# Fitting a helical minibinder to a TonB C-terminal domain

This site posed a mixed chemical problem: a binder had to cover hydrophobic side chains spread over a helix, strands and loops while also accommodating exposed backbone and charged groups. The target was a TonB C-terminal domain-containing protein from Sphingomonadales, and the binder was an 88-residue minibinder. The structures here were modeled rather than measured, so read every effect on binding as a prediction.

Target sequence: MFFTSLLALAAAQTAPAAAPETLITVSVQKLPAAYKQAPVVRLEFNNTGAVIKCDIEKPSGSPGIDKVACQQAVQVKLDVVDNVAPAPRSAIIAFNTEPAQ

Starting binder: DNSISPRQFEATSILYQPQMAAVKGARKTFKGKKKQKLVKELERIGKKIEKAYERVLEAHKRGDALEAAKELQSLRNEFFTVWFELYA

Co-folded model of the target and the binder:
């Protein structure tokens, strides 16, 4: 039942045209008061699947973690087929805030 | 059905290197500073993530990775909670 979201979990393929594909979503129990929101980054890849560009799509309100989020995200590498660069995507490492569970 | 799809497995795998790099980056950034308790907590969770990821790899071979993947996701949620607090 819940694995009908396999496409959503598989890099959060929501199929909006041109919309960035969400690579992962991470839930946190509590977002510290210093942040307006979890940072969202946008990644672009080359034909080996390595990150060649990282931009802050949604700033957190804390410039320190926004910069570090990109420093981490550039370590992402995707598998590629036939050396074709993956389509430009936001590999959004989206950090959703959820109530404690 | 206790399996995860190839896409779910790929999504689980791509965070591993970024998280290991994040631990190293935190150690350097906060070397000798007040937040060493949080850095040590991040390191501790990172070690658990490494072991949990190995369990996902093994269980995926058996088509039985759902519970291991849930455990790994829970550890990753804990990791990023500490990470946000560290840089707050």
């Amino acid at each position: 039942m819940f694995f009908t979201s396999l496409l959503a979990l598989a890099a959060a393929q929501t199929a909006p045209a041109a919309a960035p594909e969400t690579l992962i979503t991470v839930s946190v129990q509590k977002l510290p008061a210093a942040y307006k929101q979890a940072p969202v980054v946008r990644l672009e890849f080359n034909n080996t699947g390595a990150v060649i560009k990282c931009d802050i799509e949604k700033p957190s309100g804390s410039p320190g973690i926004d910069k570090v989020a990109c420093q981490q995200a550039v370590q992402v590498k995707l598998d590629v087929v036939d050396n074709v660069a993956p389509a430009p995507r936001s590999a959004i490492i989206a950090f959703n805030t959820e109530p404690a569970q | 059905d206790n399996s995860i799809s190839p896409r779910q497995f790929e999504a689980t795998s791509i965070l591993y290197q970024p998280q290991m790099a994040a631990v190293k980056g935190a150690r350097k950034t906060f070397k000798g500073k007040k937040k060493q308790k949080l850095v040590k907590e991040l390191e501790r969770i990172g070690k658990k993530i490494e072991k949990a990821y190995e369990r996902v790899l093994e269980a995926h071979k058996r088509g039985d990775a759902l519970e291991a993947a849930k455990e790994l996701q829970s550890l990753r949620n804990e990791f990023f909670t500490v990470w946000f607090e560290l840089y707050a």

The binder initially met the target with two helices. On helix 1, I14 and L15 lay against target I24, while P18, A21 and A22 faced the target's helix. On helix 3, N77 and T81 hydrogen-bonded to the target's backbone, and F80, W83, F84 and Y87 formed an aromatic face. A script chose the mutations, making each one in the best design so far.

## The margins and the helix 1 rim

R76N, in binder helix 3, gave stronger predicted binding than the starting design. Both arginine and asparagine only grazed target V26, so the contacts did not explain the gain. A long, positively charged side chain may have been a liability at this margin. N76 was carried forward.

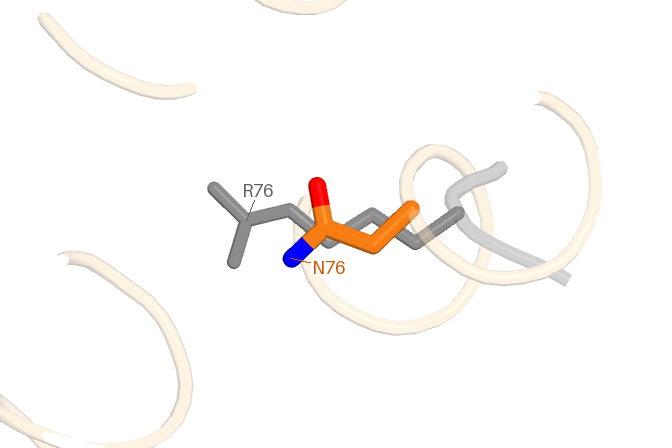
R76N, with the old side chain gray and the new one orange; target residues, blue in these close-ups, are too distant to be drawn here. Here and below, any dashes link polar atoms that lie close in one sampled model; the text follows the consensus of the predictions, so the two can differ.

With T12I in helix 1, predicted binding was far weaker than for the R76N design. Neither side chain made a steady contact with the target, leaving no direct explanation. Trading a hydroxyl for more hydrocarbon might have disturbed the binder itself. T12 stayed.

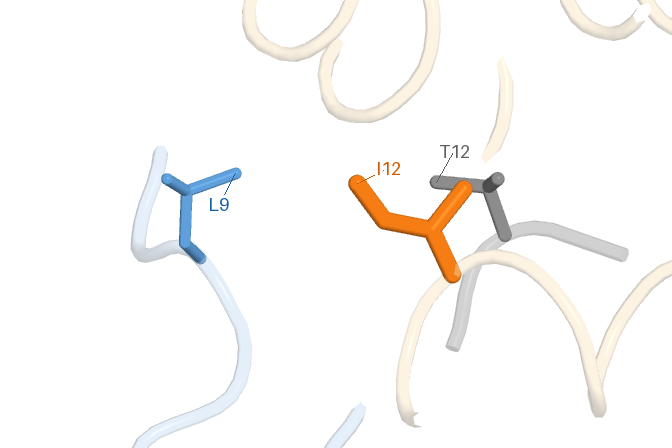
The binder's T12I mutation, shown with target L9.

E10V, also in helix 1, was expected to be a much weaker binder than the best design so far. The glutamate had formed a salt bridge with target R89, and the valine variant could not be placed reliably on the target. A short, uncharged side chain cannot replace that ion pair, which was a plausible cause of the loss. E10 was retained.

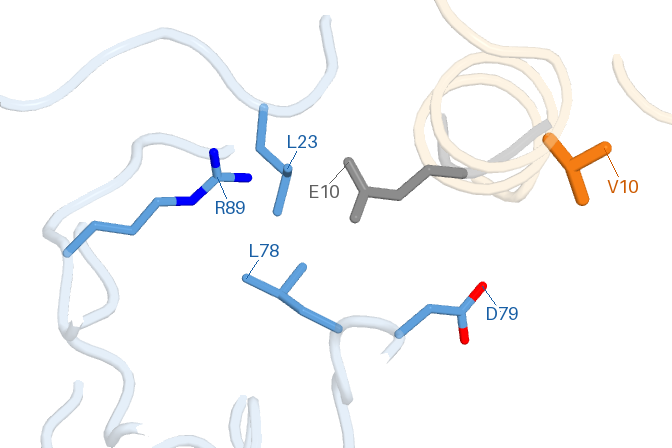
E10V overlaid on the earlier design's pose, with target L23, L78, D79 and R89.

Putting proline into a binder loop with K33P left predicted binding about the same. Neither lysine nor proline engaged the target consistently, so this loop apparently tolerated both the lost charge and a more restricted backbone. The mutation was not kept.

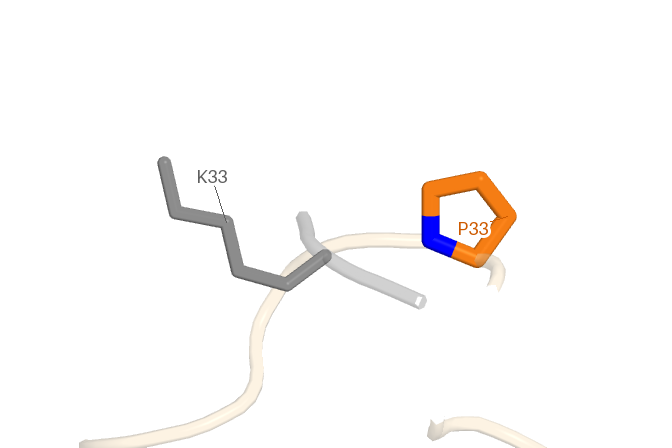
K33P, with the old binder overlaid on the new pose and no target residue near enough to draw.

The conservative helix 3 mutation E85D also made little difference to predicted binding. Glutamate and aspartate each just brushed target K30 and P32. Shortening the side chain preserved its charge and seemingly cost nothing important, and the R76N design remained the best so far.

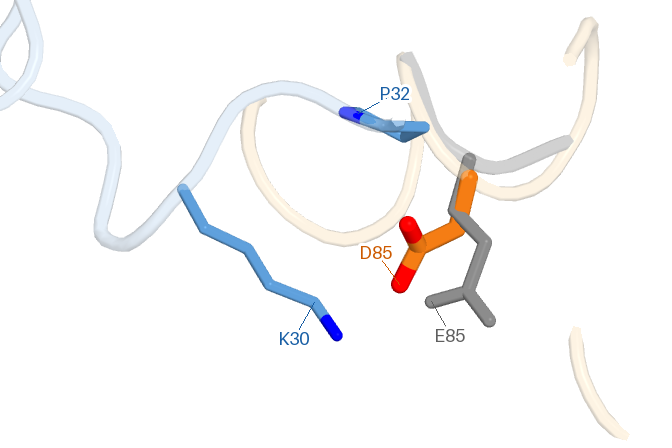
The binder's E85D mutation beside target K30 and P32.

Back on helix 1, A11M made predicted binding far weaker. The alanine had been in slight contact with target L23 and I24, whereas methionine yielded no dependable model of the complex. One reading is that there was room for a methyl group beside this strand, but too little for a long side chain. Alanine stayed.

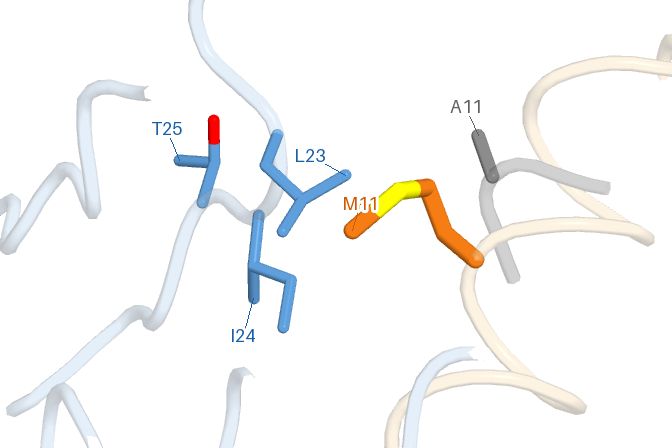
The binder's A11M mutation with target L23, I24 and T25.

## The tip of helix 3 and the charges on helix 1

The F84Y design, altered near the end of helix 3, was expected to bind much more weakly than the best design so far. F84 had nestled among target V28, L31, Y35, P39, I65 and F95, with its backbone hydrogen-bonded to Y35. No convincing bound arrangement emerged for tyrosine. Its hydroxyl lengthens the side chain and needs a polar partner, which may have been hard to accommodate in this largely hydrophobic pocket. The mutation was dropped.

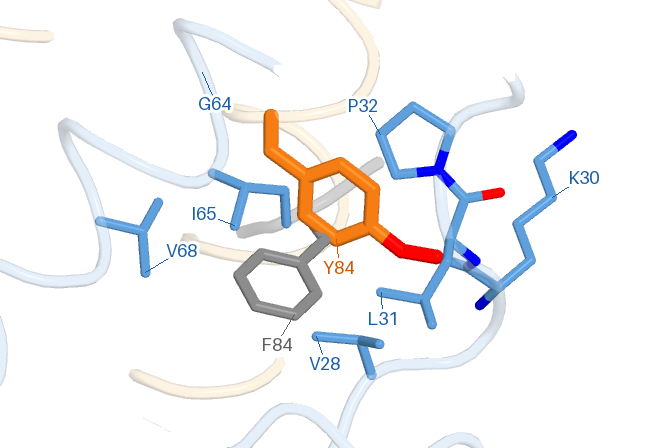
F84Y among target V28, K30, L31, P32, G64, I65 and V68.

Predicted binding was also far weaker with E10W in helix 1. Tryptophan could not reproduce the glutamate's salt bridge to target R89, and the binder's placement became uncertain. An indole ring can stack against arginine, but nothing suggested that it compensated that way here, and E10 stayed.

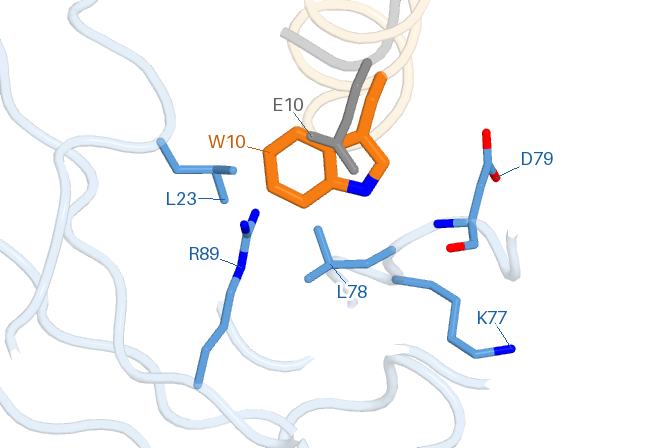
E10W superimposed on the earlier design's pose, with target L23, K77, L78, D79 and R89.

A88T changed the binder's C-terminal residue and sharply weakened predicted binding. Alanine had rested against target P32 and Y35, while the threonine design had no well-defined position on the target. A branched, polar side chain may have fitted poorly against those two rings. A88 was kept.

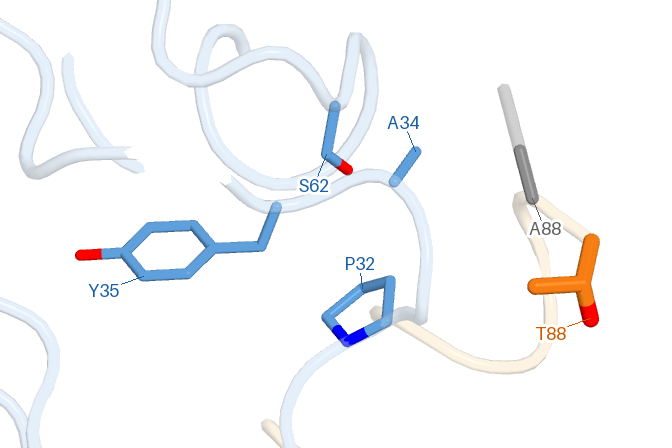
The binder's A88T mutation with target P32, A34, Y35 and S62.

E10I was expected to be a far weaker binder and was set aside. The ion pair with target R89 was again removed, and no trustworthy complex was obtained. Valine, tryptophan and isoleucine differ considerably in size, so their shared outcome pointed to the missing carboxylate more than to the shape of any one replacement.

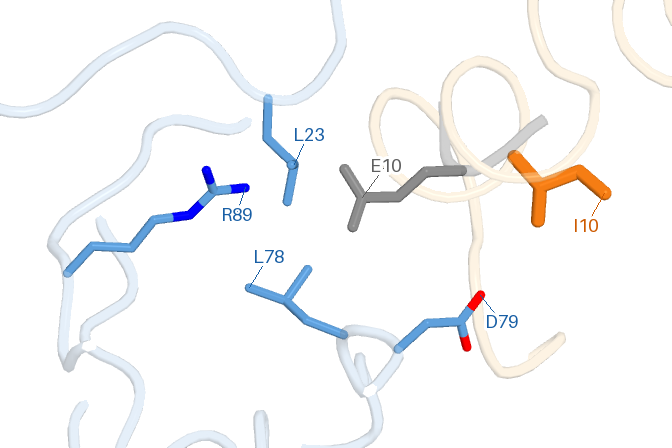
E10I laid over the earlier design's pose, with target L23, L78, D79 and R89.

About a turn earlier in helix 1, R7V led to much weaker predicted binding. The arginine had hydrogen-bonded to the backbone of target T22 and L23 while lying against L23. Valine has neither that reach nor any side-chain donor, which may be why the variant could not be positioned with confidence. It was not adopted.

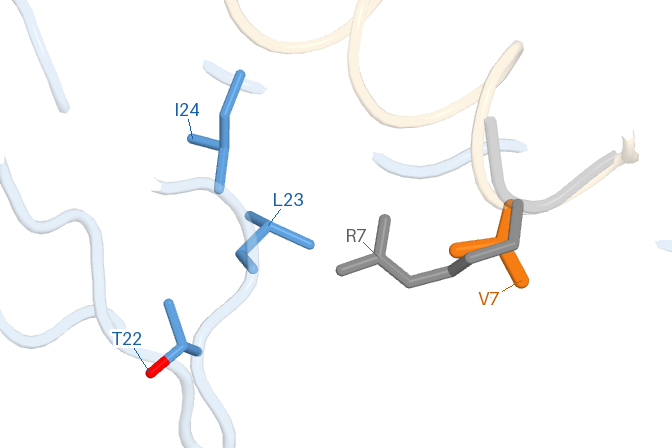
R7V overlaid on the earlier design's pose, beside target T22, L23 and I24.

Reversing the charge with R7E likewise made predicted binding far weaker. In place of arginine's bonds to the backbone of target T22 and L23, there was no reliable interface to inspect. A carboxylate cannot donate hydrogen bonds as arginine does, and nearby target E21 might have repelled it. The best design so far still carried only R76N.

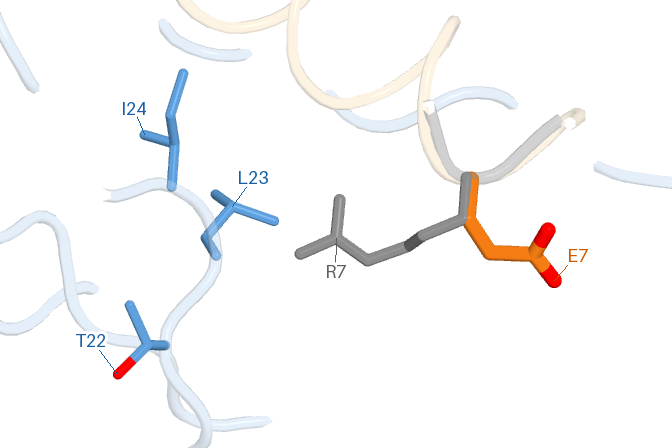
R7E placed on the earlier design's pose, beside target T22, L23 and I24.

## Helix 1 against the target's helix and strands

P18F, in helix 1, made predicted binding far stronger than for the R76N design. Proline had touched target Q75 and V76, at the end of the target's helix. Phenylalanine instead lay against target A69, Q72 and A73 and reached I93 on a strand. The ring probably filled hydrophobic space that proline could not reach. Removing proline also restores a backbone NH and may have steadied the binder's helix, although this design could not separate the two effects.

Other contacts shifted too. Binder E10 gained packing against target R89, binder A11 against target I24, and binder I14 against target L78. Meanwhile I14 left target L23, and binder A22 left target Q72. R76N+P18F became the best design so far.

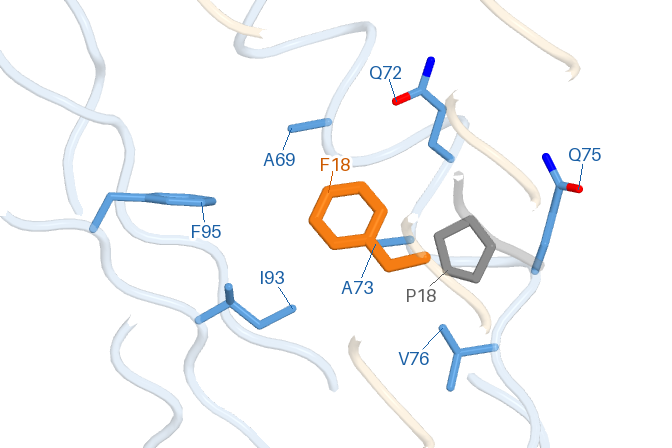
P18F with target A69, Q72, A73, Q75, V76, I93 and F95.

Adding I14W, one turn away, gave weaker predicted binding than R76N+P18F. Isoleucine had fitted against target I24, V76 and L78. Tryptophan kept V76 and L78, lost I24, and reached target L23, L43, F45, A73 and I93. Binder R7 gained a salt bridge to target E21, and binder F9 and E10 met target V81. However, E10 lost its packing against target R89, and binder A21 parted from target Q72 and Q75. The bulky indole seemed to have shifted helix 1 into a less favorable position despite its wider reach, and I14 stayed.

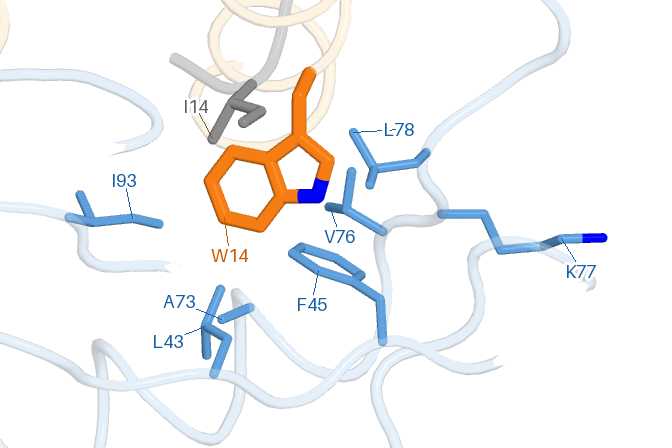
I14W among target L43, F45, A73, V76, K77, L78 and I93.

## The aromatic face and the neighboring target strand

With F84H on helix 3, predicted binding was essentially unchanged. Histidine kept the phenylalanine's contacts with target L31, Y35, P39 and F95, added P32 and hydrogen-bonded to Y35, but gave up V28, A38 and I65. Elsewhere, binder L15 met target I93 and binder W83 met target F95. Binder N77 lost target V28, and binder Y87 and A88 lost their backbone hydrogen bonds to target Y35. The compact polar ring apparently made an even trade, and F84 was retained.

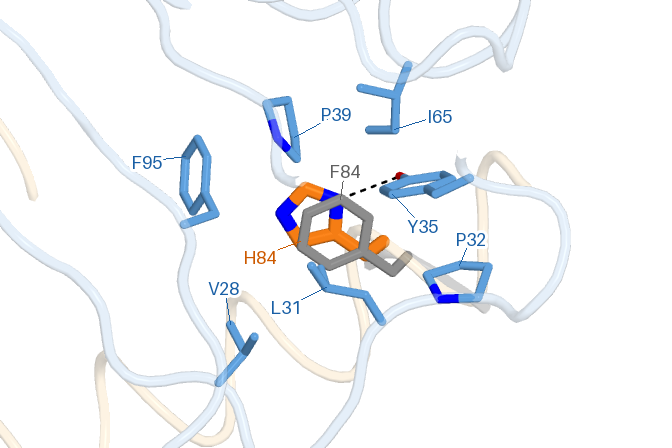
F84H surrounded by target V28, L31, P32, Y35, P39, I65 and F95.

N76K was expected to be a weaker binder than the best design so far. Asparagine had only skimmed target V26, whereas lysine packed against it and hydrogen-bonded to the backbone of target T25. Binder W83 gained contacts with target Q72 and F95, while binder Y87 lost its hydrogen bond to Q72. The added local contacts did not account for the outcome. Since arginine had also fared worse than asparagine, partly burying a long cation here may have cost more than it returned. N76 stayed.

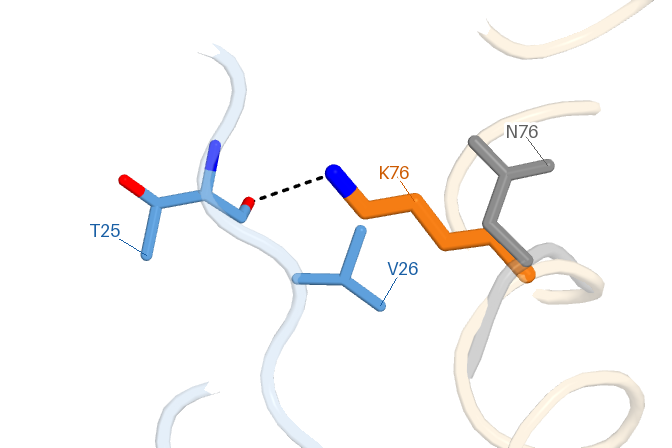
The binder's N76K mutation next to target T25 and V26.

R7K, on helix 1, had no appreciable effect on predicted binding. In the design carrying F18, arginine made only glancing contact with target E21 and T22, and lysine did the same. Together with the valine and glutamate results, this suggested that a long, positive side chain was sufficient, though those two had been tested before P18F. Arginine was left in place.

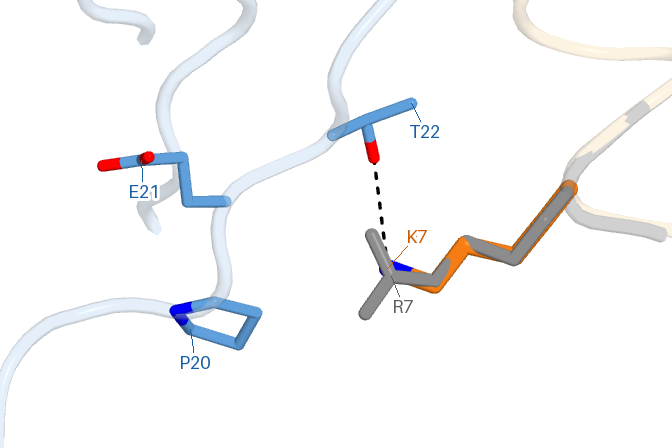
The binder's R7K mutation near target P20, E21 and T22.

F84Y, now made in the R76N+P18F design, weakened predicted binding. This time tyrosine was modeled in the pocket, keeping most of phenylalanine's contacts, exchanging target A38 for P32 and adding a hydrogen bond to the backbone of target F95. Binder F18 and W83 also reached F95. However, binder T81 lost its bond to the backbone of target Q29, and binder E10 and A11 lost their packing on target R89 and I24, respectively. Making room for the hydroxyl may have displaced both helices. The penalty was smaller than before, but the mutation was again dropped.

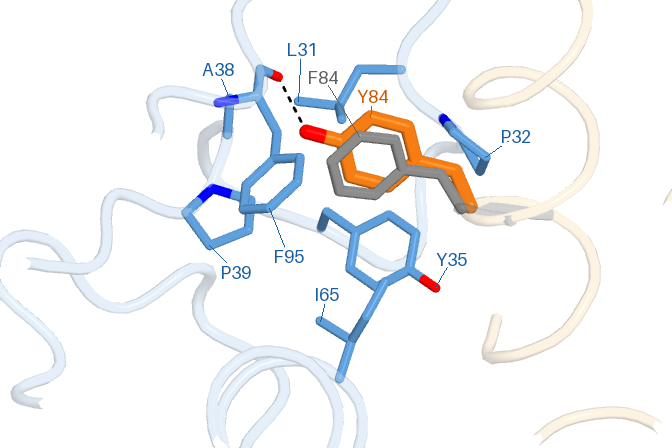
F84Y with target L31, P32, Y35, A38, P39, I65 and F95.

The F80M design was expected to bind about as well as the best design so far. Methionine covered target V26 and F95 just as phenylalanine had, suggesting that this helix 3 position needed hydrophobic bulk more than a ring. Binder A22 and W83 gained packing against target Q72, while binder Y87 lost its hydrogen bond there. Binder A11 and N77 also lost contact with target I24 and V28, respectively. The mutation was not carried forward.

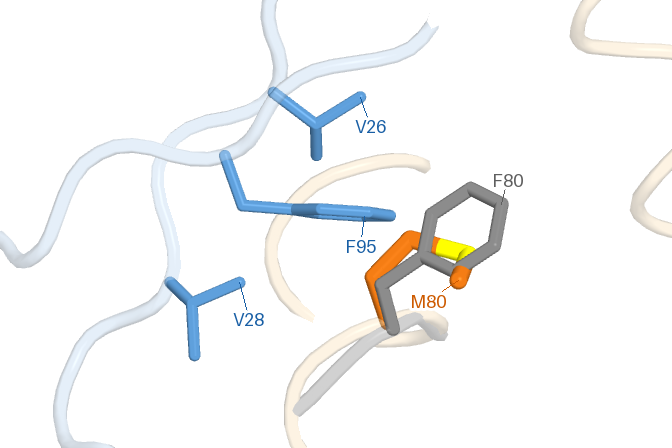
The binder's F80M mutation with target V26, V28 and F95.

## The whole interface

The best design overall was R76N+P18F, with a confidently modeled interface and far stronger predicted binding than the starting binder.

Final binder: DNSISPRQFEATSILYQFQMAAVKGARKTFKGKKKQKLVKELERIGKKIEKAYERVLEAHKRGDALEAAKELQSLNNEFFTVWFELYA

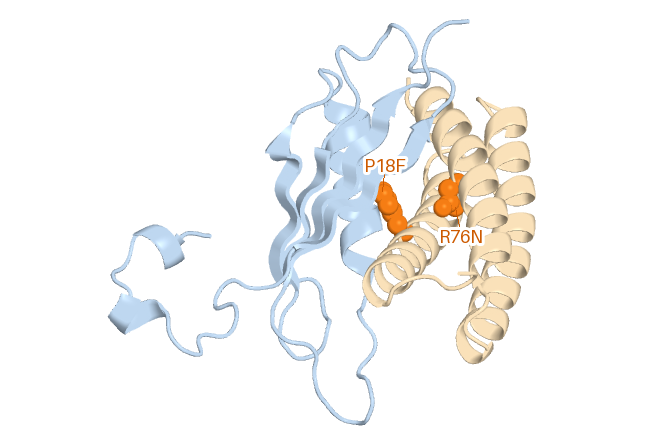
The final complex, with the target pale blue, the binder pale orange and the side chains changed by R76N+P18F as orange spheres.

On binder helix 1, the predictions favored phenylalanine at position 18, reaching between the target's helix and I93, and isoleucine over tryptophan at 14. At the rim they favored glutamate at 10 to pair with target R89, a small residue at 11, and arginine or lysine at 7. Threonine was preferred to isoleucine at 12, for reasons the contacts did not reveal.

On binder helix 3, they favored a hydrophobic side chain at 80, either phenylalanine or methionine, and a compact ring at 84, either phenylalanine or histidine. Asparagine suited position 76, and alanine suited the terminal position 88. Binder N77 and T81 bonded to the target's backbone, W83 and Y87 covered its helix, and L15, Q17 and A21 added contacts from helix 1, but none of these was tested by mutation.

The predictions argued against hydrophobic replacements for binder E10, valine or glutamate at 7, long cations at 76, tyrosine at 84, and extra bulk at 11, 14 or 88. They favored filling the hydrophobic space beside the target's helix while keeping both binder helices seated, since a side chain that gained contacts of its own could still weaken predicted binding.